# Fitting a minibinder to an Anolis C-type lectin

A tryptophan sits beside a proline at the start of one helix in our target, a C-type lectin from Anolis. Its intended partner is a 64-residue minibinder.

Target sequence: MARKRVFHLSLCTFLITSLFFRGFEAGVCPENWIQNQNSCFGVILQKLSWPEAEIDCQTYGKHGHLASFQTKSEWDLVAKYVVANFKDVEDIWVGLEDSRRTRQWTWVDRTPLTFFPWNIGEPNNKGGKEYCAHTTIGEGYKKLNDANCEIFKSYLCKSRLL

Starting binder: MTEEEYKKGVEEFKKGKMDPEFKKELLKASPEEFKEERLELAKLNPEITEELTEEFLEEVRKRQ

Structure prediction before any mutation:
Amino acid sequence: MARKRVFHLSLCTFLITSLFFRGFEAGVCPENWIQNQNSCFGVILQKLSWPEAEIDCQTYGKHGHLASFQTKSEWDLVAKYVVANFKDVEDIWVGLEDSRRTRQWTWVDRTPLTFFPWNIGEPNNKGGKEYCAHTTIGEGYKKLNDANCEIFKSYLCKSRLL
Amino acid sequence: MTEEEYKKGVEEFKKGKMDPEFKKELLKASPEEFKEERLELAKLNPEITEELTEEFLEEVRKRQ
Repeated sequence: MARKRVFHLSLCTFLITSLFFRGFEAGVCPENWIQNQNSCFGVILQKLSWPEAEIDCQTYGKHGHLASFQTKSEWDLVAKYVVANFKDVEDIWVGLEDSRRTRQWTWVDRTPLTFFPWNIGEPNNKGGKEYCAHTTIGEGYKKLNDANCEIFKSYLCKSRLL
Repeated sequence: MTEEEYKKGVEEFKKGKMDPEFKKELLKASPEEFKEERLELAKLNPEITEELTEEFLEEVRKRQ
């Protein structure tokens, strides 16, 4: 049976038992993800809009989101991971957004905004509709730019160890 | 939501109309459920699906 009629029997029953912990085992990050302390970070090559990417990240483990960063060392660790393992990836969405359109940027996982290394001249709100942030290959993934949230980009997820 | 109510919502969605009860039920979904449902909804009407995706994310933020 196709998953049509999803809000009846098949979706609720099927999803309760099989999807709570996509790709996660207790104490171990998924294959090809890296660990920093109690967090797992992974690049997803599929190109999605920022909202779609956030929803997908929320399907990984417990408390999955587009990635936030609290320290320079965490940021640098993840940038090295991307450079070392994802040769042909371009821009990558991260969990920084201006959701209220007020130029007040916040991490989608609601962690404190204490580290946010904007690229020179960013955020520039080019075109007047740039409310989401990504890293860029031209800076070794160590700087942020803003962009239109509807643009399809690869993305970086962060989840906690179980 | 009954199967009949769901079918009505789907037919209206194809026509570009968002039935309020249908939307209310979609917004209750987990991220896993919504991701799967979104794939089917996008086949029916991609523009309204994108609007729904943004609304879903806003609803998820309220839960957190």

Every structure and every verdict on binding here comes from computation, with nothing measured. Each candidate adds mutations to the incumbent, the best design so far, and is compared with it. Mutated residues always belong to the binder.

## The binder's helices and loops

The starting design has no reliable placement on the lectin, so its contacts are unknown. What happens when Glu36 goes to Ser and Glu37 to Pro in helix 3, with Thr53 to Ile in helix 4?

Prediction: Binding is weaker. Proline may disturb the helix, but no trustworthy complex is available to check.

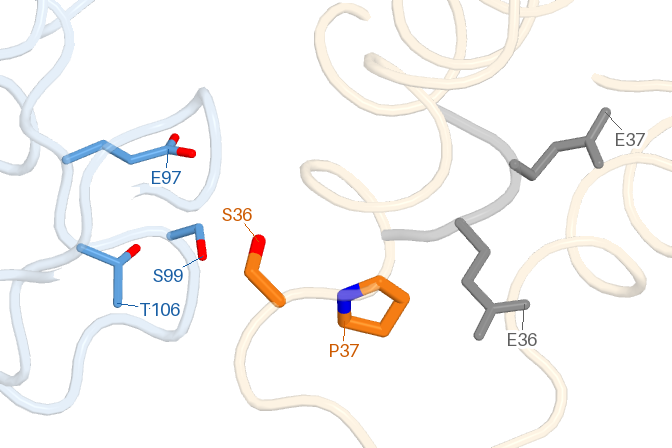
Glu36 to Ser and Glu37 to Pro, overlaid near target Glu97, Ser99 and Thr106, with old side chains gray, new ones orange and target residues blue. Dashes in these pictures mark polar contacts in a single prediction; only those that persist from model to model count as bonds in the text.

Do two neutral amides in helix 4, Glu50 to Gln and Leu57 to Gln, suit the lectin?

Prediction: Predicted affinity is lower, and the binder remains unplaced. Losing leucine removes hydrophobic surface, a possible cost.

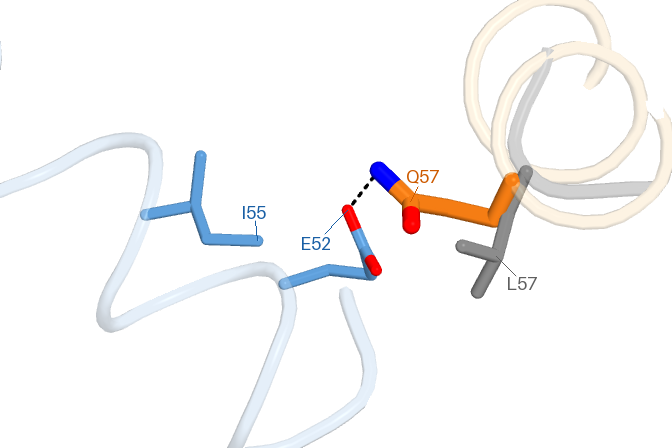
Leu57 to Gln, overlaid near target Glu52 and Ile55.

What about Met1 to Leu at the chain's start, Glu33 to Val in helix 3 and Phe56 to Met in helix 4?

Prediction: This candidate is predicted to bind worse. Valine forms helices poorly, though no dependable contacts point to a cause.

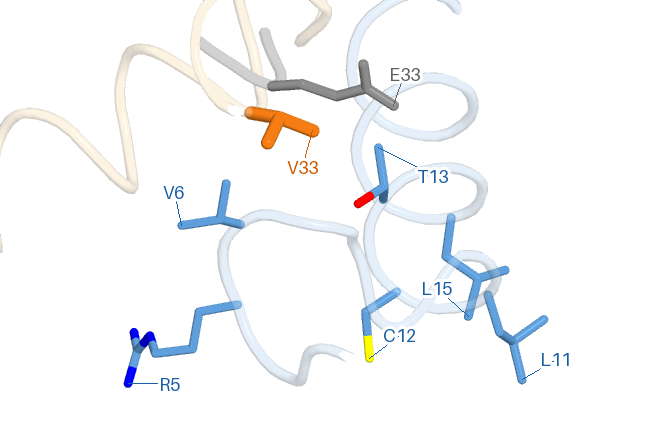
Glu33 to Val, with target Arg5, Val6 and Leu11.

How do two rings fare, Met1 to His and, in helix 3, Glu40 to Phe?

Prediction: The modelled interaction gets weaker, and neither ring finds a credible partner.

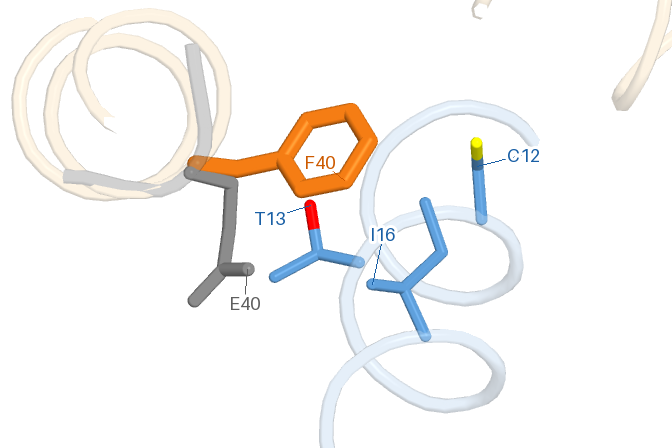
Glu40 to Phe, overlaid near target Cys12, Thr13 and Ile16.

Glu3 to Asp shortens an acid in helix 1, and Leu57 to Ile moves a side-chain branch. Do such small mutations matter?

Prediction: The pair is predicted to be harmful, for reasons the uncertain structure cannot show.

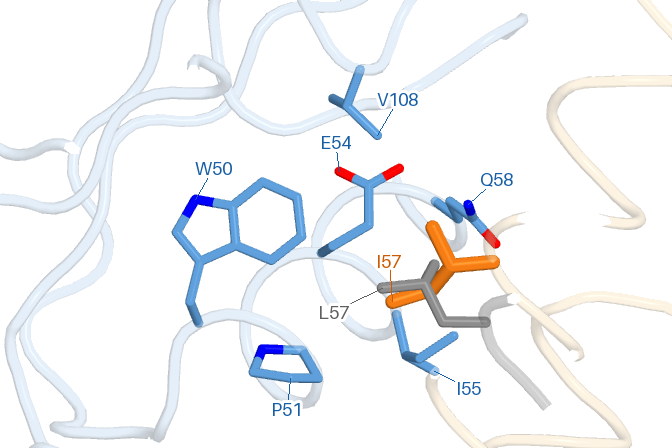
Leu57 to Ile, with target Pro51, Glu54 and Ile55.

Suppose the binder sheds acids, through Glu25 to Arg in helix 2 and Glu32 to Tyr and Glu40 to Ala in helix 3. What follows?

Prediction: Predicted binding is weaker. This more positive binder still has no convincing position.

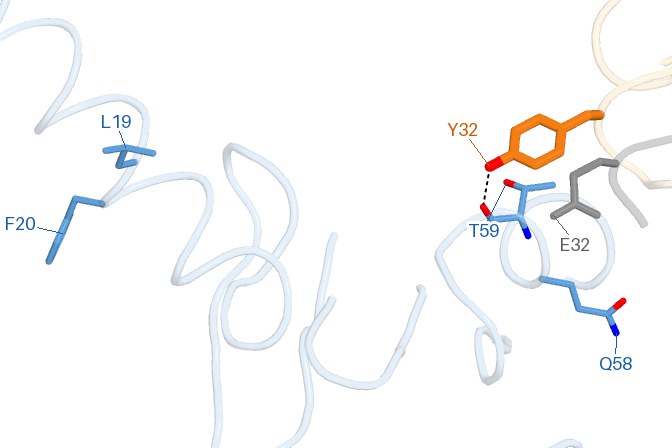
Glu32 to Tyr, with target Leu19, Gln58 and Thr59.

Met1 to Ala and Thr2 to Ile alter the chain's start, while Pro31 to Met and Arg61 to Met add flexible nonpolar groups to helices 3 and 4. What is their effect?

Prediction: Affinity is predicted to be lower, with no defined interface to explain it.

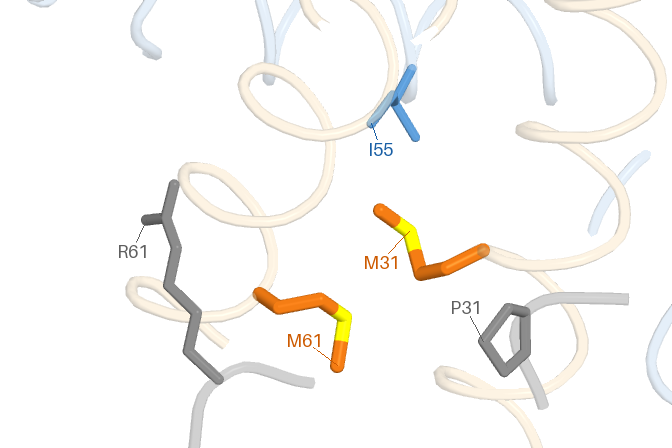
Pro31 to Met and Arg61 to Met, overlaid near target Ile55.

How does the binder take Glu3 to Pro, Ala29 to Gly in a loop, and Val60 to Asp and Arg61 to Tyr in helix 4?

Prediction: It is predicted to bind worse and stays unplaced. Glycine may loosen the fold, but that is conjecture.

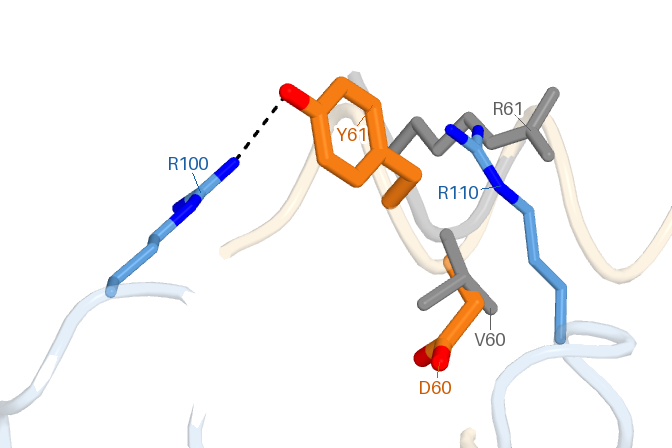
Val60 to Asp and Arg61 to Tyr, overlaid near target Arg100 and Arg110.

## The middle of helix 3

Lys35 to Asn and Arg38 to His trim positive charge from helix 3, alongside Met1 to Ile. Where does that lead?

Prediction: The modelled interaction weakens, again without interpretable contacts. The starting design remains the incumbent.

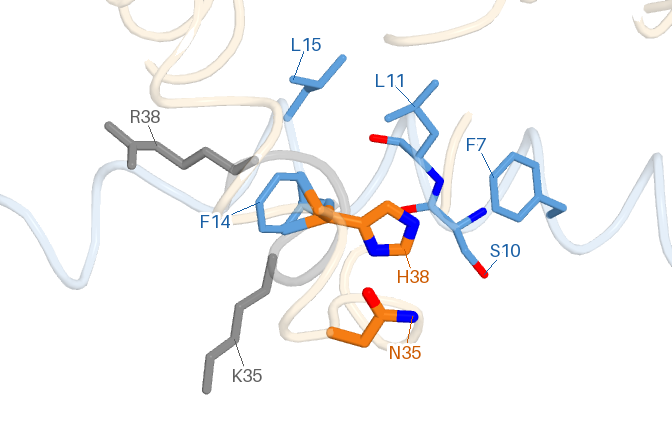
Lys35 to Asn and Arg38 to His, overlaid near target Phe7, Leu11 and Phe14.

What comes of Glu3 to Asp, Ala42 to Arg in helix 3 and Glu50 to Phe in helix 4, all at positions without known partners?

Prediction: Predicted binding is stronger, and all three mutations enter the new incumbent. The binder now has a defined position. Its Arg42 forms a salt bridge with target Glu52, its Phe50 rests against target Ser49, Pro51, Cys149 and Glu150, and its Asp3 only grazes target Arg5. Aromatic rings pack well against proline, so a ring and a nearby charge pair plausibly anchor the complex, though neither is tested alone.

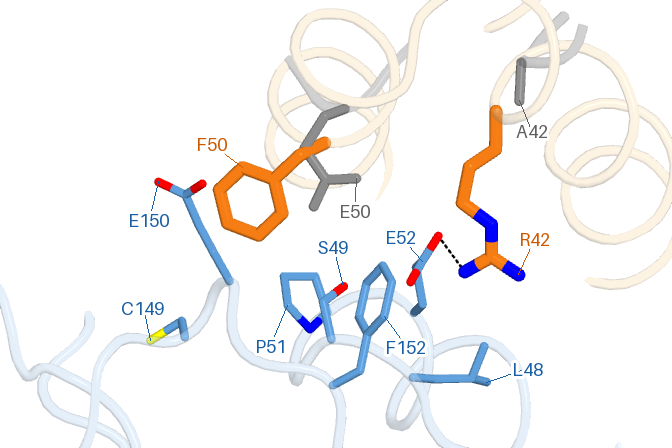
Ala42 to Arg and Glu50 to Phe, with target Pro51, Glu52 and Cys149.

Binder Arg38 also lies against target Glu52 and forms a salt bridge with it, while loop residue Ala29 has no lasting contact. What do Arg38 to Met and Ala29 to Leu do?

Prediction: Predicted affinity is much higher, and both are carried forward. Met38 gives up the salt bridge but touches target Glu52 and Ile55; Leu29 stays clear of the interface. Binder Lys35 gains target Thr59, and binder Arg42 gains target Leu48 and a hydrogen bond to the backbone of target Lys47. Binder Glu37 leaves target Val6. Methionine probably suits the nonpolar Ile55 and spares Arg42 a competing positive neighbor, though Leu29 could contribute indirectly.

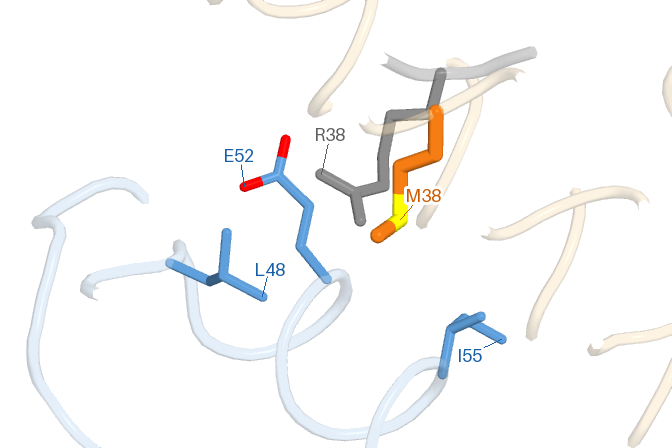
Arg38 to Met, with target Leu48, Glu52 and Ile55.

Binder Arg42 now engages target Lys47, Leu48, Glu52 and Phe152. In helix 4, Leu57 covers target Pro51, Glu54 and Ile55, and Arg61 pairs with target Glu97. How do Arg42 to Glu, Leu57 to Phe and Arg61 to Tyr compare?

Prediction: The modelled interaction gets far weaker, and the placement becomes unreliable. Likely, Glu42 repels target Glu52 while Tyr61 forfeits another salt bridge. Phe57 may also crowd its site.

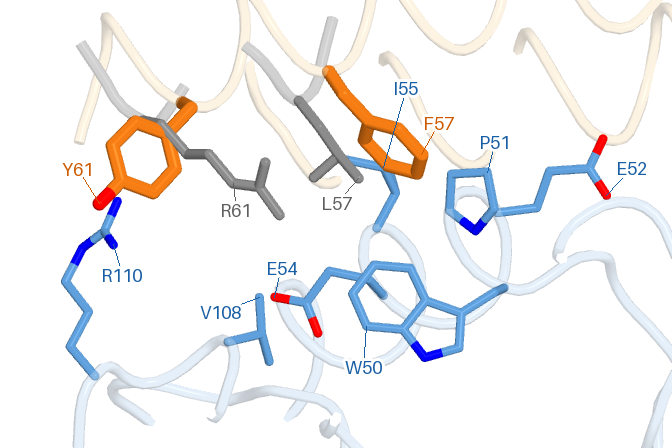
Leu57 to Phe and Arg61 to Tyr, overlaid near target Pro51, Ile55 and Val108.

## Helix 4 and its neighboring helix

Binder Phe50 and Glu54 both lean on target Pro51, Arg42 pairs with target Glu52, and Pro31 skims target Ile55, Gln58 and Thr59. What happens with Pro31 to Ile, Arg42 to Ala, Phe50 to Lys and Glu54 to Lys?

Prediction: The set is predicted to be very harmful, leaving no dependable complex. Both suspected anchors vanish together: alanine cannot pair with an acid, and lysine offers proline no flat face.

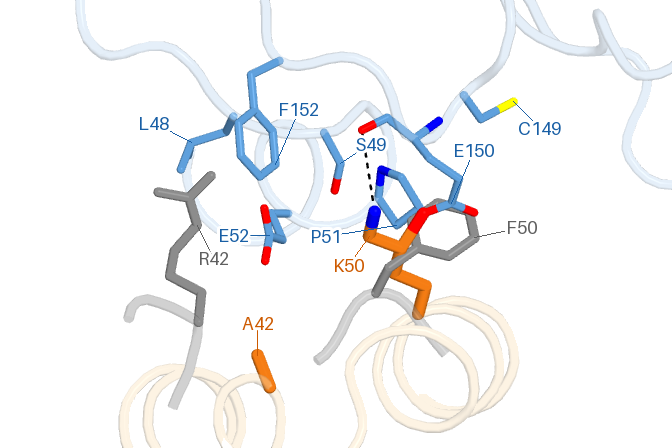
Arg42 to Ala and Phe50 to Lys, with target Pro51, Glu52 and Phe152.

Binder Leu39 lightly touches target Gln46 and Leu48, and Val60 brushes target Gln58. What if Leu39 to Ile and Val60 to Ile accompany Arg42 to Lys and Phe50 to Ala, beside target Glu52 and Pro51?

Prediction: Predicted binding is much weaker, and the binder shifts. Lys42 keeps the salt bridge but loses arginine's other contacts, and Ala50 merely grazes target Glu150. Ile39 drifts off the target, Ile60 still brushes Gln58, and binder Lys35 loses target Asp56 and Thr59. Binder Glu54 leaves target Pro51 and nears the like-charged Glu150. Binder Pro31 and Phe34 settle on target Gln58 and Ile55, apparently too little compensation. Keeping the charge pair seems insufficient when the surrounding packing goes.

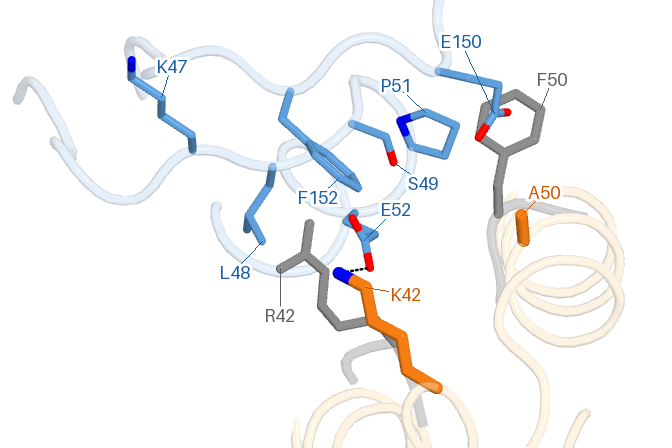
Arg42 to Lys and Phe50 to Ala, with target Lys47, Pro51 and Glu52.

Binder Glu32 touches target Thr59, Lys35 meets Thr59 and pairs with target Asp56, Phe50 covers target Pro51, and Arg61 pairs with target Glu97. What is the effect of Glu32 to Asp, Lys35 to Pro, Phe50 to Tyr and Arg61 to Asn?

Prediction: This candidate is predicted to bind far worse and has no credible placement. Proline probably distorts helix 3, and neither it nor asparagine can keep a salt bridge. Tyrosine cannot be judged separately amid these changes.

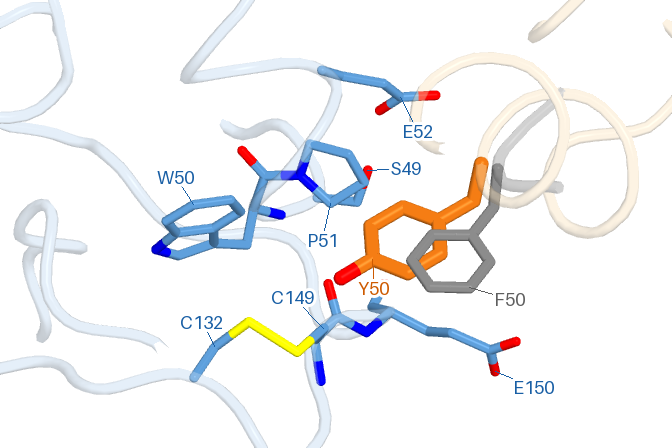
Phe50 to Tyr, overlaid near target Pro51, Cys149 and Glu150.

Consider Met38 to His beside target Glu52 and Ile55, Leu39 to Ile near target Leu48, Arg42 to Ile at the Glu52 salt bridge, and Glu54 to Phe against target Pro51. How does this exchange fare?

Prediction: Predicted affinity is far lower, and the binder moves. Phe54 reaches target Trp50, Pro51 and Cys149, and binder Phe34 gains target Ile55. His38 hydrogen-bonds to target Glu52 but loses Ile55, Ile42 hardly reaches Glu52, and Ile39 has no lasting partner. Binder Lys35 also leaves target Thr59. The losses along helix 3 seem to outweigh the new aromatic contacts.

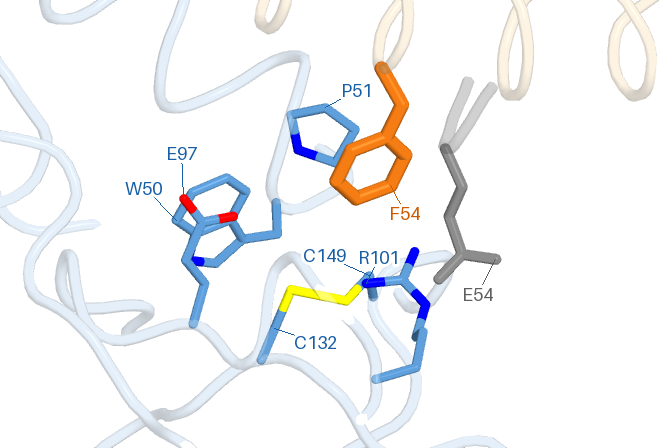
Glu54 to Phe, with target Trp50, Pro51 and Cys149.

In helix 4, Thr53 touches target Pro51 and Glu52, Glu54 touches target Pro51, Phe56 meets target Ile55, and Val60 brushes target Gln58. What do Thr53 to Ala, Glu54 to Arg, Phe56 to Tyr and Val60 to Ile bring?

Prediction: The modelled interaction gets stronger, and all four are kept. Ala53, Tyr56 and Ile60 retain their predecessors' partners, and binder Phe34 gains target Ile55. Arg54 leaves Pro51 and approaches target Arg101, normally an unfavorable pairing. The contacts explain the gain poorly; alanine may steady the helix or allow a closer fit.

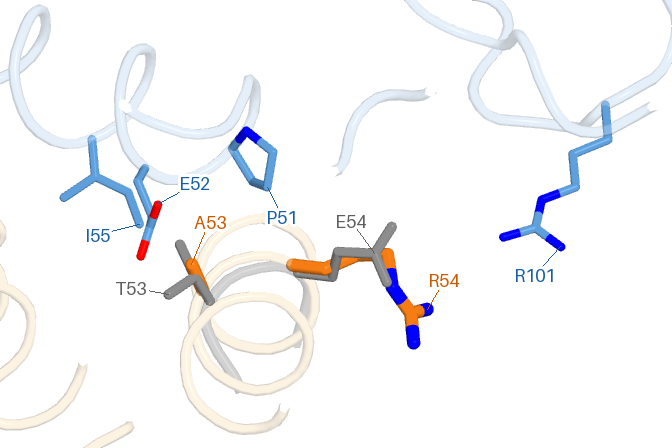
Thr53 to Ala and Glu54 to Arg, with target Pro51, Glu52 and Arg101.

## The whole interface

That candidate is the best overall, with a confidently modelled interface and far stronger predicted binding than the start.

Final binder: MTDEEYKKGVEEFKKGKMDPEFKKELLKLSPEEFKEEMLELRKLNPEITFELAREYLEEIRKRQ

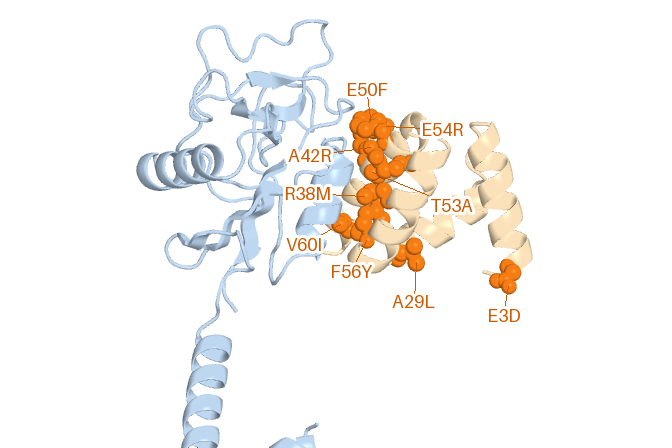
The final complex, with the target pale blue, the binder pale orange and side chains that differ from the start as orange spheres.

The predictions favor binder helices 3 and 4 laid across the target helix bearing Pro51, Glu52 and Ile55. They favor phenylalanine at binder position 50, against target Pro51 and Cys149, and arginine at 42, reaching target Glu52 and Leu48. Around target Ile55 they favor nonpolar and aromatic side chains: Phe34, Met38, Tyr56 and Leu57. Small Ala53 fits beside target Pro51, and positive Lys35 and Arg61 meet target Asp56 and Glu97.

The models discourage acidic or short side chains at binder position 42, losing the ring at 50, proline at 35, and giving up the outer salt bridges. Because the mutations always come in groups, these preferences remain inferences about each position.